Acylphosphatase from Bacillaceae posed a mixed chemical problem: one site combined a glycine-rich loop, which offers mostly backbone, with positively charged side chains and aromatic rings. An antibody Fv had to accommodate all three. Every structure and outcome described here was computed, and none was measured in a laboratory.

Target sequence: MIVHIIFDGRVQGVGFRYSVMQKALEYGINGWVRNNDDGTVEMEGEGTEEQVKMFVESLRTWPNRFIKVTNKKITYLEVEKGYKKFSIVG

Starting Fv: VH: QVQLQESGPGLVKPSQTLSLTCSFSGFSLSSSSFQAGWIRQPSGKGLEWLAHIFSDGEAYYNPSLKSRLTISKDTSKNQVSLKITSVTAADTAVYFCARIVNNDEAHPSWGQGTLVTVSS VL: DIQMTQSTSSLSASVGDRVTITCRASQSILGMLNWYQQKPGKAVKLLIYWASKLESGVPSRFSGSGSGTDYTLTISSLQQEDFATYFCQQNALGGWTFGQGTKLEIK

Computed backbone of the complex, before any changes:
């Protein structure tokens, strides 16, 4: 299962991509995360349905109070892309 | 080249309000992609974070000092300011401002610092 | 609140020595740790960010490592200009916390 997420808010310049990566590692999610030029952050994560569900639930809280997520656009895809690791790509 | 310059009173009497200003050059505060903060260093030792302000106007404070601190920005003057009320000798320090851009969150630019002495 | 502890306040070493400075966080900071150098009367200079990444223009004799709560700064071959105080700093939990500093004195 693939999850694709676009985050809006104060999500650049506050350690957000590294926080997403740490959550992905905790739940066994492979994929990527990047800063977009429009100030949003975009990610794609791959795992089992249970892993993806637990990972997405973890995105409600953030350890850094400077992080402020105002919106999440979440899309699920029932496909496999074969990601081998989780990377910050931009 | 971005430069930060702190400006302060040098000497302040106990119980008064300390006002500090950070002036930016080579960078405009009307940018939507910055954060700025204040850090102090008492004579002889450690660094203490005081406050941060983001381009969206939200401010965050060191919890132990929050009741005495106000950080603000003035985009028309290209300045960020800090006020500390009810000062004592414990507020004697070198005061630094710092700026972080969104894509460079690990790379703060620091000013050279300004000494403030609290003494009667 | 996160406490950052540098257990050694002062360290003496000779030019050419390998020097290690340690920093411990009171809870996990997820590798969100910077190392700074400060010389007397000067502003801080960033050396290492994200625990292990070398800042541009910093000599390759400086390196950082660690994860979770335990972090180190290493100078592989000490030079005369490395006489300074070194601070760790976390930015993981919405506010900065600094270690007390380690003063490196060259014999």
């Amino acid at each position: 299962m693939i999850v694709h997420i676009i985050f809006d808010g104060r999500v650049q310049g506050v350690g957000f991509r590294y926080s997403v990566m740490q959550k992905a590692l905790e739940y066994g999610i492979n994929g990527w995360v990047r800063n977009n030029d429009d100030g949003t952050v975009e990610m794609e994560g791959e795992g089992t349905e249970e892993q993806v569900k637990m990972f997405v639930e973890s995105l409600r809280t953030w350890p850094n109070r400077f992080i402020k997520v105002t919106n999440k656009k979440i899309t699920y895809l029932e496909v496999e892309k074969g990601y081998k690791k989780f990377s910050i790509v931009g | 080249q971005v430069q930060l310059q702190e400006s302060g009173p040098g000497l302040v009497k106990p119980s008064q309000t300390l006002s500090l200003t950070c002036s930016f050059s080579g960078f405009s505060l009307s940018s939507s992609s910055f954060q700025a903060g204040w850090i102090r260093q008492p004579s002889g030792k450690g660094l203490e974070w005081l406050a941060h302000i983001f381009s969206d106007g939200e401010a965050y404070y060191n919890p132990s000092l929050k009741s005495r601190l106000t950080i603000s920005k003035d985009t028309s003057k290209n300045q960020v300011s800090l006020k500390i009320t009810s000062v004592t000798a414990a507020d004697t320090a070198v005061y630094f401002c710092a700026r972080i851009v969104n894509n460079d969150e690990a790379h703060p630019s620091w000013g050279q610092g300004t000494l403030v002495t609290v003494s009667s | 609140d996160i406490q950052m502890t540098q257990s050694t306040s002062s360290l003496s070493a000779s030019v050419g020595d390998r020097v290690t400075i340690t920093c411990r966080a009171s809870q996990s900071i997820l590798g969100m740790l910077n190392w700074y150098q400060q010389k007397p009367g000067k502003a801080v200079k960033l050396l290492i960010y994200w625990a292990s990444k070398l800042e541009s223009g910093v000599p390759s004799r400086f390196s950082g490592s660690g994860s979770g709560t335990d972090y180190t700064l290493t100078i592989s071959s000490l030079q005369q200009e490395d006489f300074a105080t070194y601070f760790c700093q976390q930015n993981a939990l919405g506010g900065w916390t600094f270690g007390q500093g380690t003063k490196l004195e060259i014999k």

Numbering runs sequentially along each chain. Antibody residues are labelled VH or VL, and unlabelled residues belong to the target. Initially, the second VH loop gathered around Arg10 and Phe66, while VL met a helix at Tyr18 and Gln22 and a loop at Pro63 to Arg65. Each variant was built from, and compared with, the best design so far, called the reference.

Replacing VH Glu58 with Trp, VL Gly94 with Gln and VL Gly95 with Thr was predicted to be strongly unfavorable for binding. VH Glu58 had formed salt bridges with Arg10 and Lys68, and the VL Gly94 backbone had hydrogen-bonded to Asn64 and Arg65. Disrupting these was a plausible cause, but the variant could not be placed reliably.

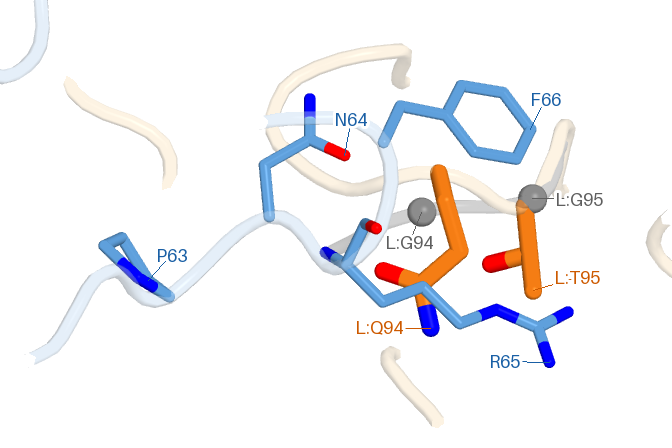
VL Gly94 to Gln and Gly95 to Thr, overlaid on the earlier pose beside Pro63 to Phe66, with old side chains gray, new ones orange and target residues blue. Here and below, any dashes link polar atoms that lie close in one sampled model; the description keeps to bonds found in a majority of the models.

In silico, VH Glu58 to Asp, VH Asn102 to Pro and VL Leu93 to Asn improved affinity over the reference. The shorter acid kept both salt bridges, while the proline still packed against Gln12 and added a backbone hydrogen bond with Gly13. Proline may have steadied its loop, outweighing reduced packing on Pro63 and a lost bond from VL Lys53 to Tyr18. This variant became the reference.

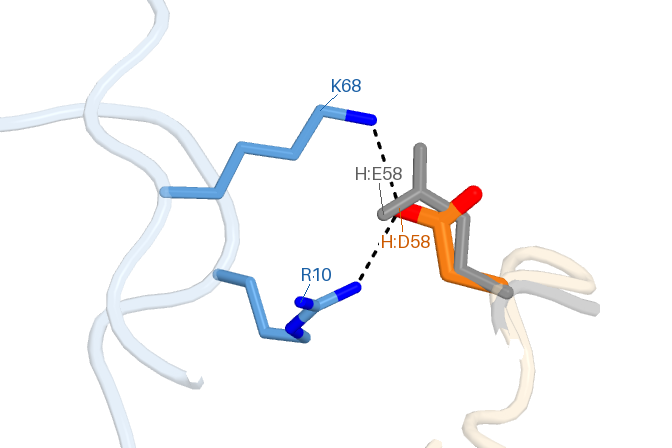
VH Glu58 to Asp, with Arg10 and Lys68.

With VH Asp56 to Ala, VL Met32 to Leu and VL Lys53 to Met, predicted binding diminished. The leucine gained packing on Tyr18, but alanine gave up a salt bridge to Arg10, and VL Leu30 lost its packing on Gln22. The losses apparently outweighed the gain.

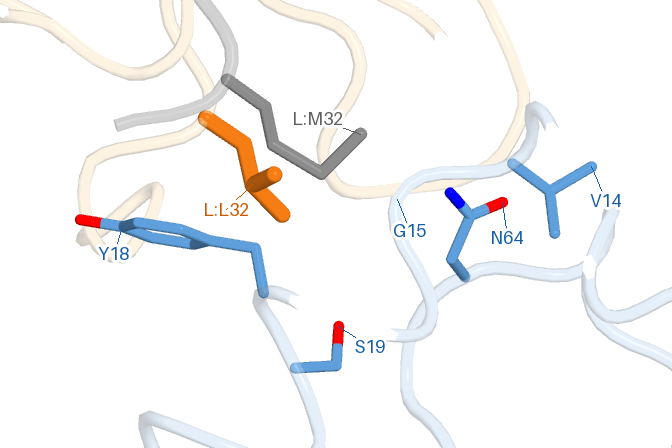
VL Met32 to Leu, near Gly15, Tyr18 and Ser19.

Together, VH Glu105 to Asp, VL Met32 to Phe and VL Ala92 to Tyr were favorable for modelled binding. Where methionine had only grazed Gly15, phenylalanine lay against Gly15, Tyr18 and Ser19. Tyrosine traded a backbone bond to Asn64 for packing on Pro63, and the acid kept its salt bridge to Arg17. Broad rings probably covered this surface better. All three replacements were carried forward.

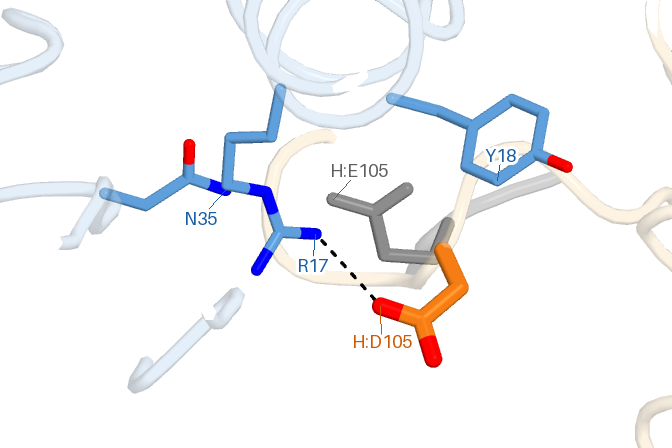
VH Glu105 to Asp, with Arg17, Tyr18 and Asn35.

Computed affinity declined with VH Ser31 to Asn and VL Lys53 to Ser. Neither position had a stable target contact before or after. VH Pro102 lost its bond to Gly13, but nothing local explained why.

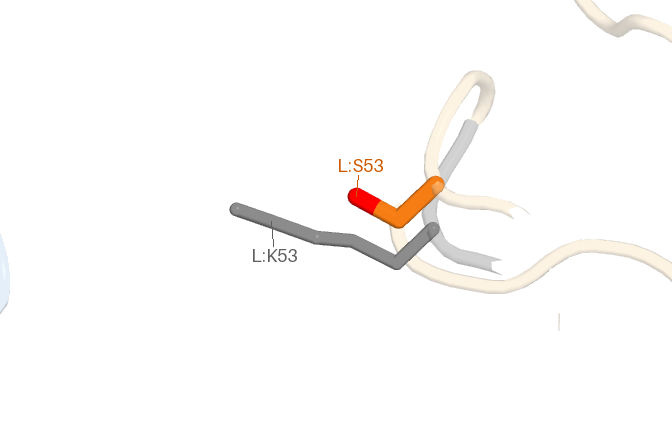
VL Lys53 to Ser, with no target residue close enough to draw.

A variant combined VH Asp58 to Glu, VH Asn103 to Glu, VL Phe32 to Met and VL Tyr92 to Ala; predicted binding weakened. The salt bridges at VH 58 survived and a backbone bond to Asn64 returned. However, the rings' packing on Gly15, Ser19 and Pro63 disappeared, as did the bond from VH Pro102 to Gly13.

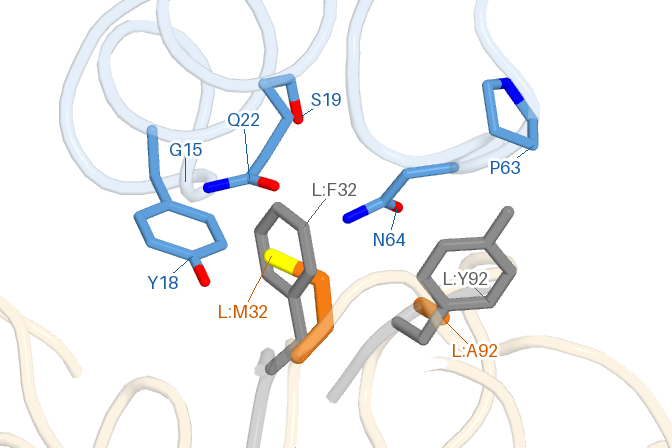
VL Phe32 to Met and Tyr92 to Ala, near Gly15, Tyr18, Ser19 and Pro63.

VL Phe32 to Met, Tyr92 to Ala and Asn93 to Gly were unfavorable for computed binding. Methionine packed only on Gly15, and alanine again exchanged Pro63 packing for a bond to Asn64. With VH untouched, this strengthened the case for the aromatic pair, without separating the two rings.

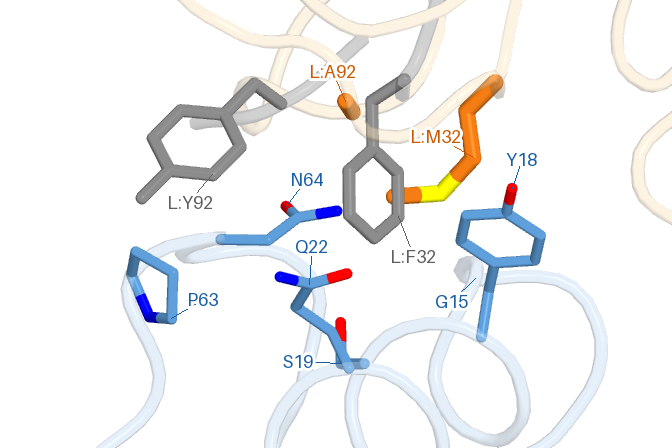
VL Phe32 to Met and Tyr92 to Ala, near Gly15, Tyr18, Pro63 and Asn64.

In silico, affinity fell far below the reference with VH Pro102 to Lys, VH Asp105 to Glu, VL Phe32 to Met and VL Gly94 to Asp. The Gly13 bond, the Arg17 salt bridge, some helix packing and both VL Gly94 backbone bonds were lost. New bonds to Asn35, Pro63 and Asn64 evidently did not compensate.

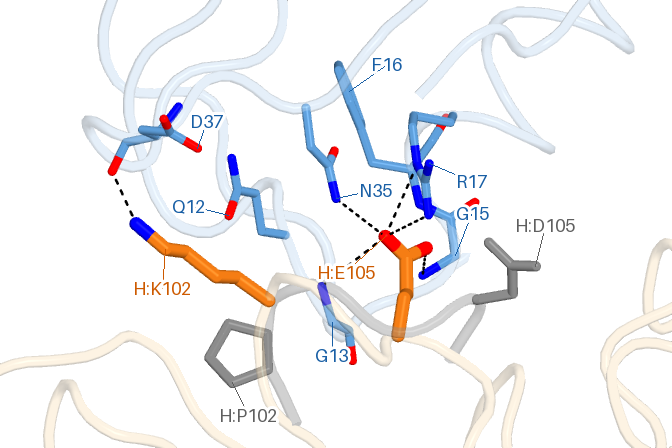
VH Asp105 to Glu and Pro102 to Lys, near Gln12, Gly13, Arg17 and Asn35.

With VH Phe54 to Trp, VH Asp56 to Thr, VH Tyr60 to Glu and VL Asn93 to Tyr, predicted binding diminished greatly. No dependable pose emerged. All three original VH residues had contacted Arg10, and both rings had packed on Phe66, so disturbance of this cluster was a likely cause.

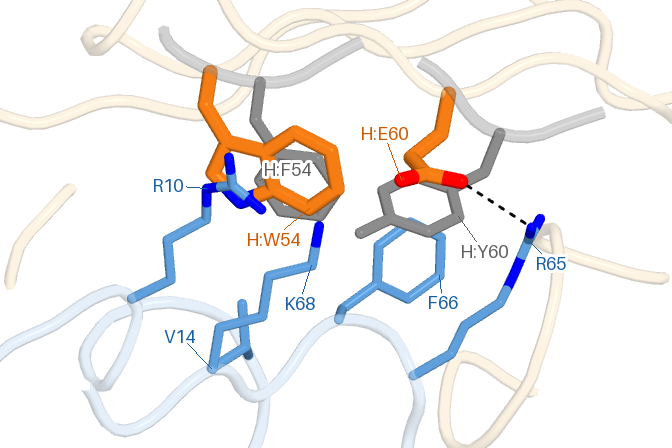
VH Tyr60 to Glu and Phe54 to Trp, near Arg10, Val14, Arg65 and Phe66.

VL Leu30 to Phe, Trp50 to Phe and Gly94 to Ser were strongly unfavorable for modelled binding. Both new rings packed on Tyr18, but serine lacked glycine's bonds to Asn64 and Arg65, and contacts with Gly13 and Ser19 were lost elsewhere. Glycine permits backbone shapes that other residues resist, which may have mattered here.

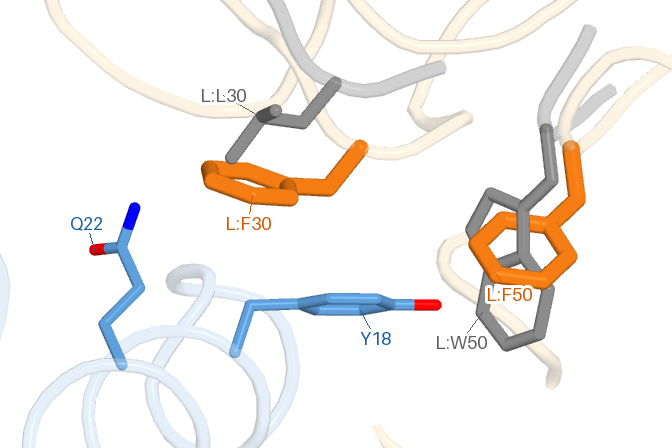
VL Trp50 to Phe and Leu30 to Phe beside Tyr18 and Gln22, with the earlier binder overlaid on the new pose.

Computed affinity declined with VH Tyr60 to Phe and VL Asn93 to Gly. Phenylalanine preserved the ring's packing but could not hydrogen-bond to Arg10. Since VL 93 only brushed the target either way, the missing hydroxyl was the more visible explanation, although glycine might also have loosened its loop.

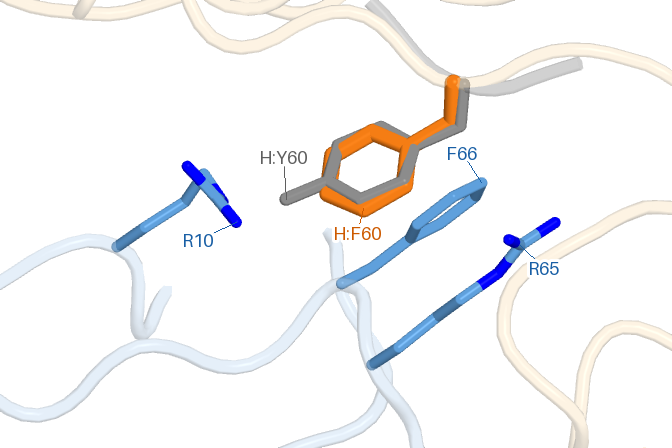
VH Tyr60 to Phe, with Arg10, Arg65 and Phe66.

Another variant combined VH Ser33 to Val, VH Ile100 to Val, VH Asp104 to Thr and VL Leu30 to Ser; predicted binding was enhanced. VH Val33 gained packing on Gln12, VH Val100 stayed against Gly13, and VL Ser30 replaced packing on Gln22 with a backbone bond. VH Thr104 made little contact.

Neighbors rearranged too. VH Gln35 gained a bond to the Gln12 backbone, VH Pro102 bonded to Arg17 and Asn35 instead of Gly13, and VH His52 left Phe66. VH Asp105 exchanged its Arg17 salt bridge for hydrogen bonds to the backbone of Gly13, Val14 and Gly15. A closer fit to the glycine-rich loop may have explained the gain, and all four replacements entered the reference.

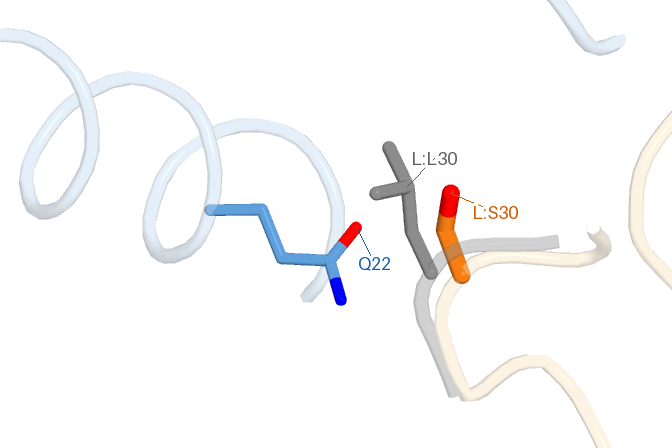
VL Leu30 to Ser, with Gln22.

VH Tyr61 to Phe, VH Asp105 to Asn, VL Ser30 to Asn and VL Asn93 to Ser were predicted to be highly unfavorable. Contacts at VH 61 and VL 93 were unchanged, but VL 30 lost its Gln22 bond and VH 105 its bonds to the glycine-rich loop. A run of backbone NH groups can cradle an anion, so a neutral amide was probably a poor substitute for aspartate.

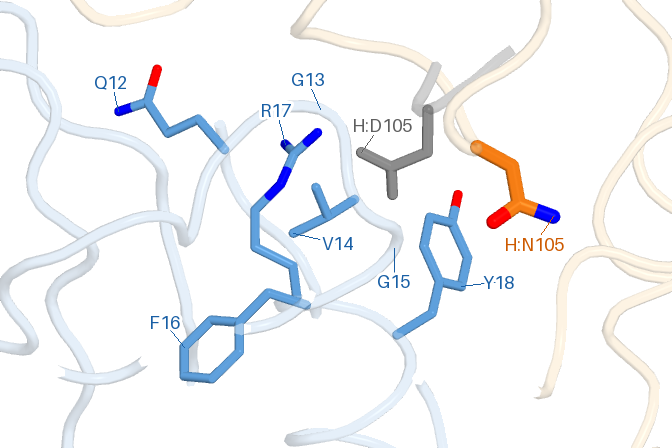
VH Asp105 to Asn, beside Gln12 to Tyr18.

In silico, affinity dropped sharply with VH Val33 to Leu, VL Phe32 to Arg and VL Tyr92 to Gln. Leucine still packed on Gln12, and arginine met Tyr18 and bonded to Ser19. Yet the rings' packing on Gly15 and Pro63 vanished, along with hydrogen bonds elsewhere, suggesting that flexible polar chains fitted less well.

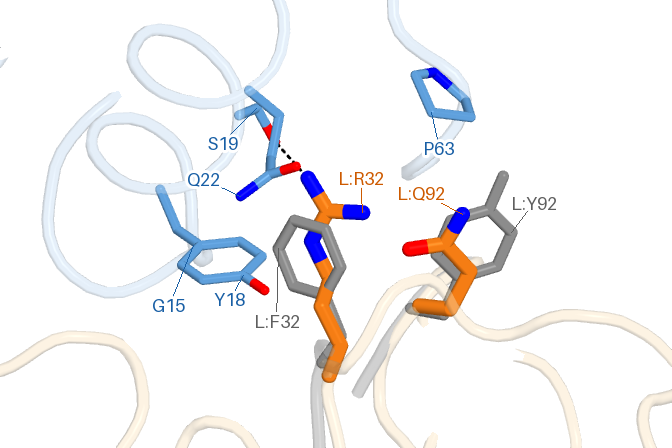
VL Phe32 to Arg and Tyr92 to Gln, near Gly15, Tyr18, Ser19 and Pro63.

With VH Asp58 to Arg, VL Ser30 to Gly, VL Phe32 to Ser and VL Tyr92 to Met, predicted binding was greatly diminished. The pose was too uncertain to read. Putting a positive charge where an acid had paired with Arg10 and Lys68 presumably caused repulsion, compounded by removing both rings.

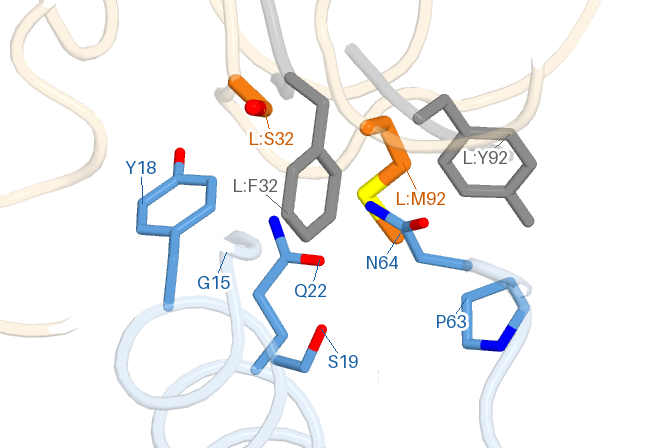
VL Tyr92 to Met and Phe32 to Ser, overlaid on the earlier pose near Gly15, Tyr18, Ser19 and Pro63.

VH Ser32 to Arg with VL Trp96 to Tyr was favorable for modelled binding. Serine had made no lasting contact, whereas arginine formed a salt bridge with Asp8, bonded to the backbone of Gly9 and Asp38, and packed on Gly39. Either ring at VL 96 packed on Phe66, and VL Asn91 lost its bond to Asn64. Arginine's reach was the likelier source of the gain, though it was not tested alone. Both replacements were kept.

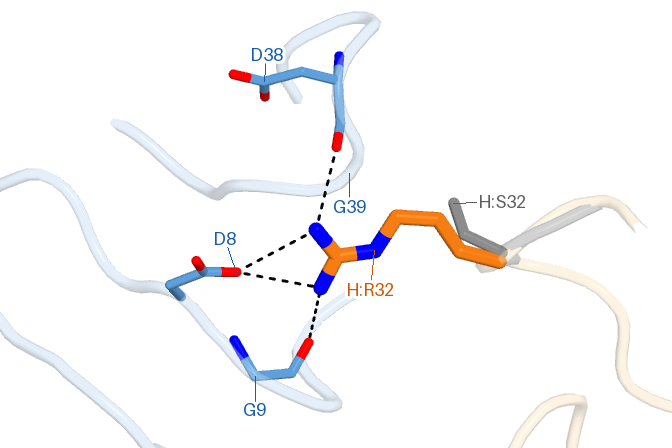
VH Ser32 to Arg, with Asp8, Gly9, Asp38 and Gly39.

Computed affinity declined steeply with VH Asp105 to His, VL Gly31 to Tyr and VL Gly94 to Tyr. Histidine added packing but kept only the Gly13 hydrogen bond. The tyrosines lost the glycines' backbone bonds to Tyr18, Asn64 and Arg65, and VL Phe32 and VL Trp50 also shed contacts. Added bulk seemed to prevent close backbone approach.

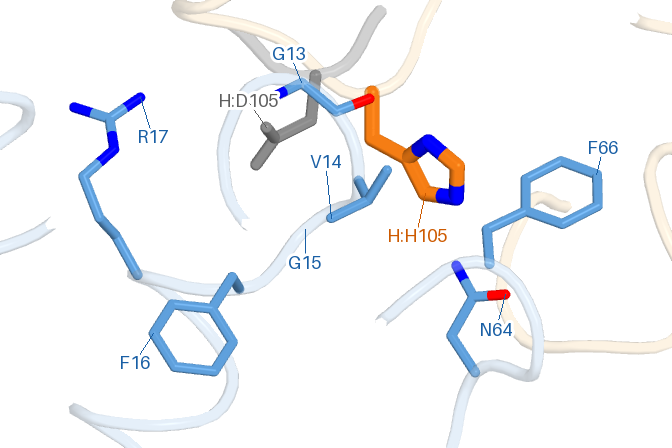
VH Asp105 to His, near Gly13, Val14, Gly15 and Phe66.

The best design overall was the variant that introduced VH Arg32 and VL Tyr96. It also carried VH Val33, Asp58, Val100, Pro102, Thr104 and Asp105, and VL Ser30, Phe32, Tyr92 and Asn93. Its interface was modelled with confidence, and its predicted binding was far better than that of the starting Fv.

Final Fv: VH: QVQLQESGPGLVKPSQTLSLTCSFSGFSLSSRVFQAGWIRQPSGKGLEWLAHIFSDGDAYYNPSLKSRLTISKDTSKNQVSLKITSVTAADTAVYFCARVVPNTDAHPSWGQGTLVTVSS VL: DIQMTQSTSSLSASVGDRVTITCRASQSISGFLNWYQQKPGKAVKLLIYWASKLESGVPSRFSGSGSGTDYTLTISSLQQEDFATYFCQQNYNGGYTFGQGTKLEIK

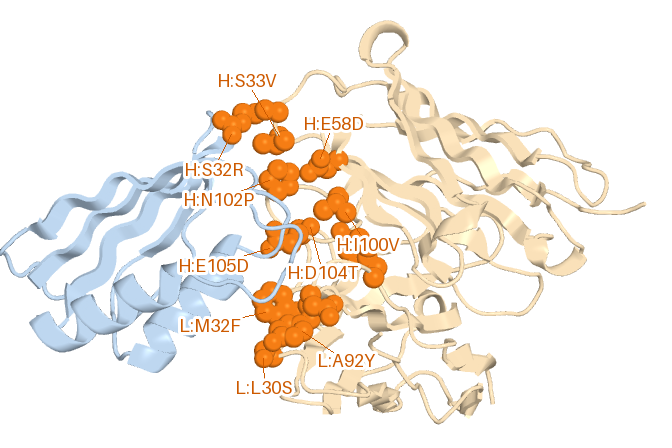
The final complex, with the target pale blue, the binder pale orange and side chains that differ from the start as orange spheres.

The predictions favored acids at VH 56 and 58 facing the target's Arg10 and Lys68 patch, supported by VH Phe54 and a hydroxyl-bearing VH Tyr60 against Arg10 and Phe66. Around the glycine-rich loop they favored a short acid at VH 105, compact nonpolar residues at VH 33, 100 and 102, and a long cation at VH 32 reaching Asp8. Aromatic rings suited VL 32 against the helix and VL 92 against Pro63. They disfavored removing those rings, neutralizing or reversing the acids, and adding a side chain at VL Gly94, where every replacement tried accompanied a large predicted loss. Because replacements always came in groups, each single-position preference remained an inference.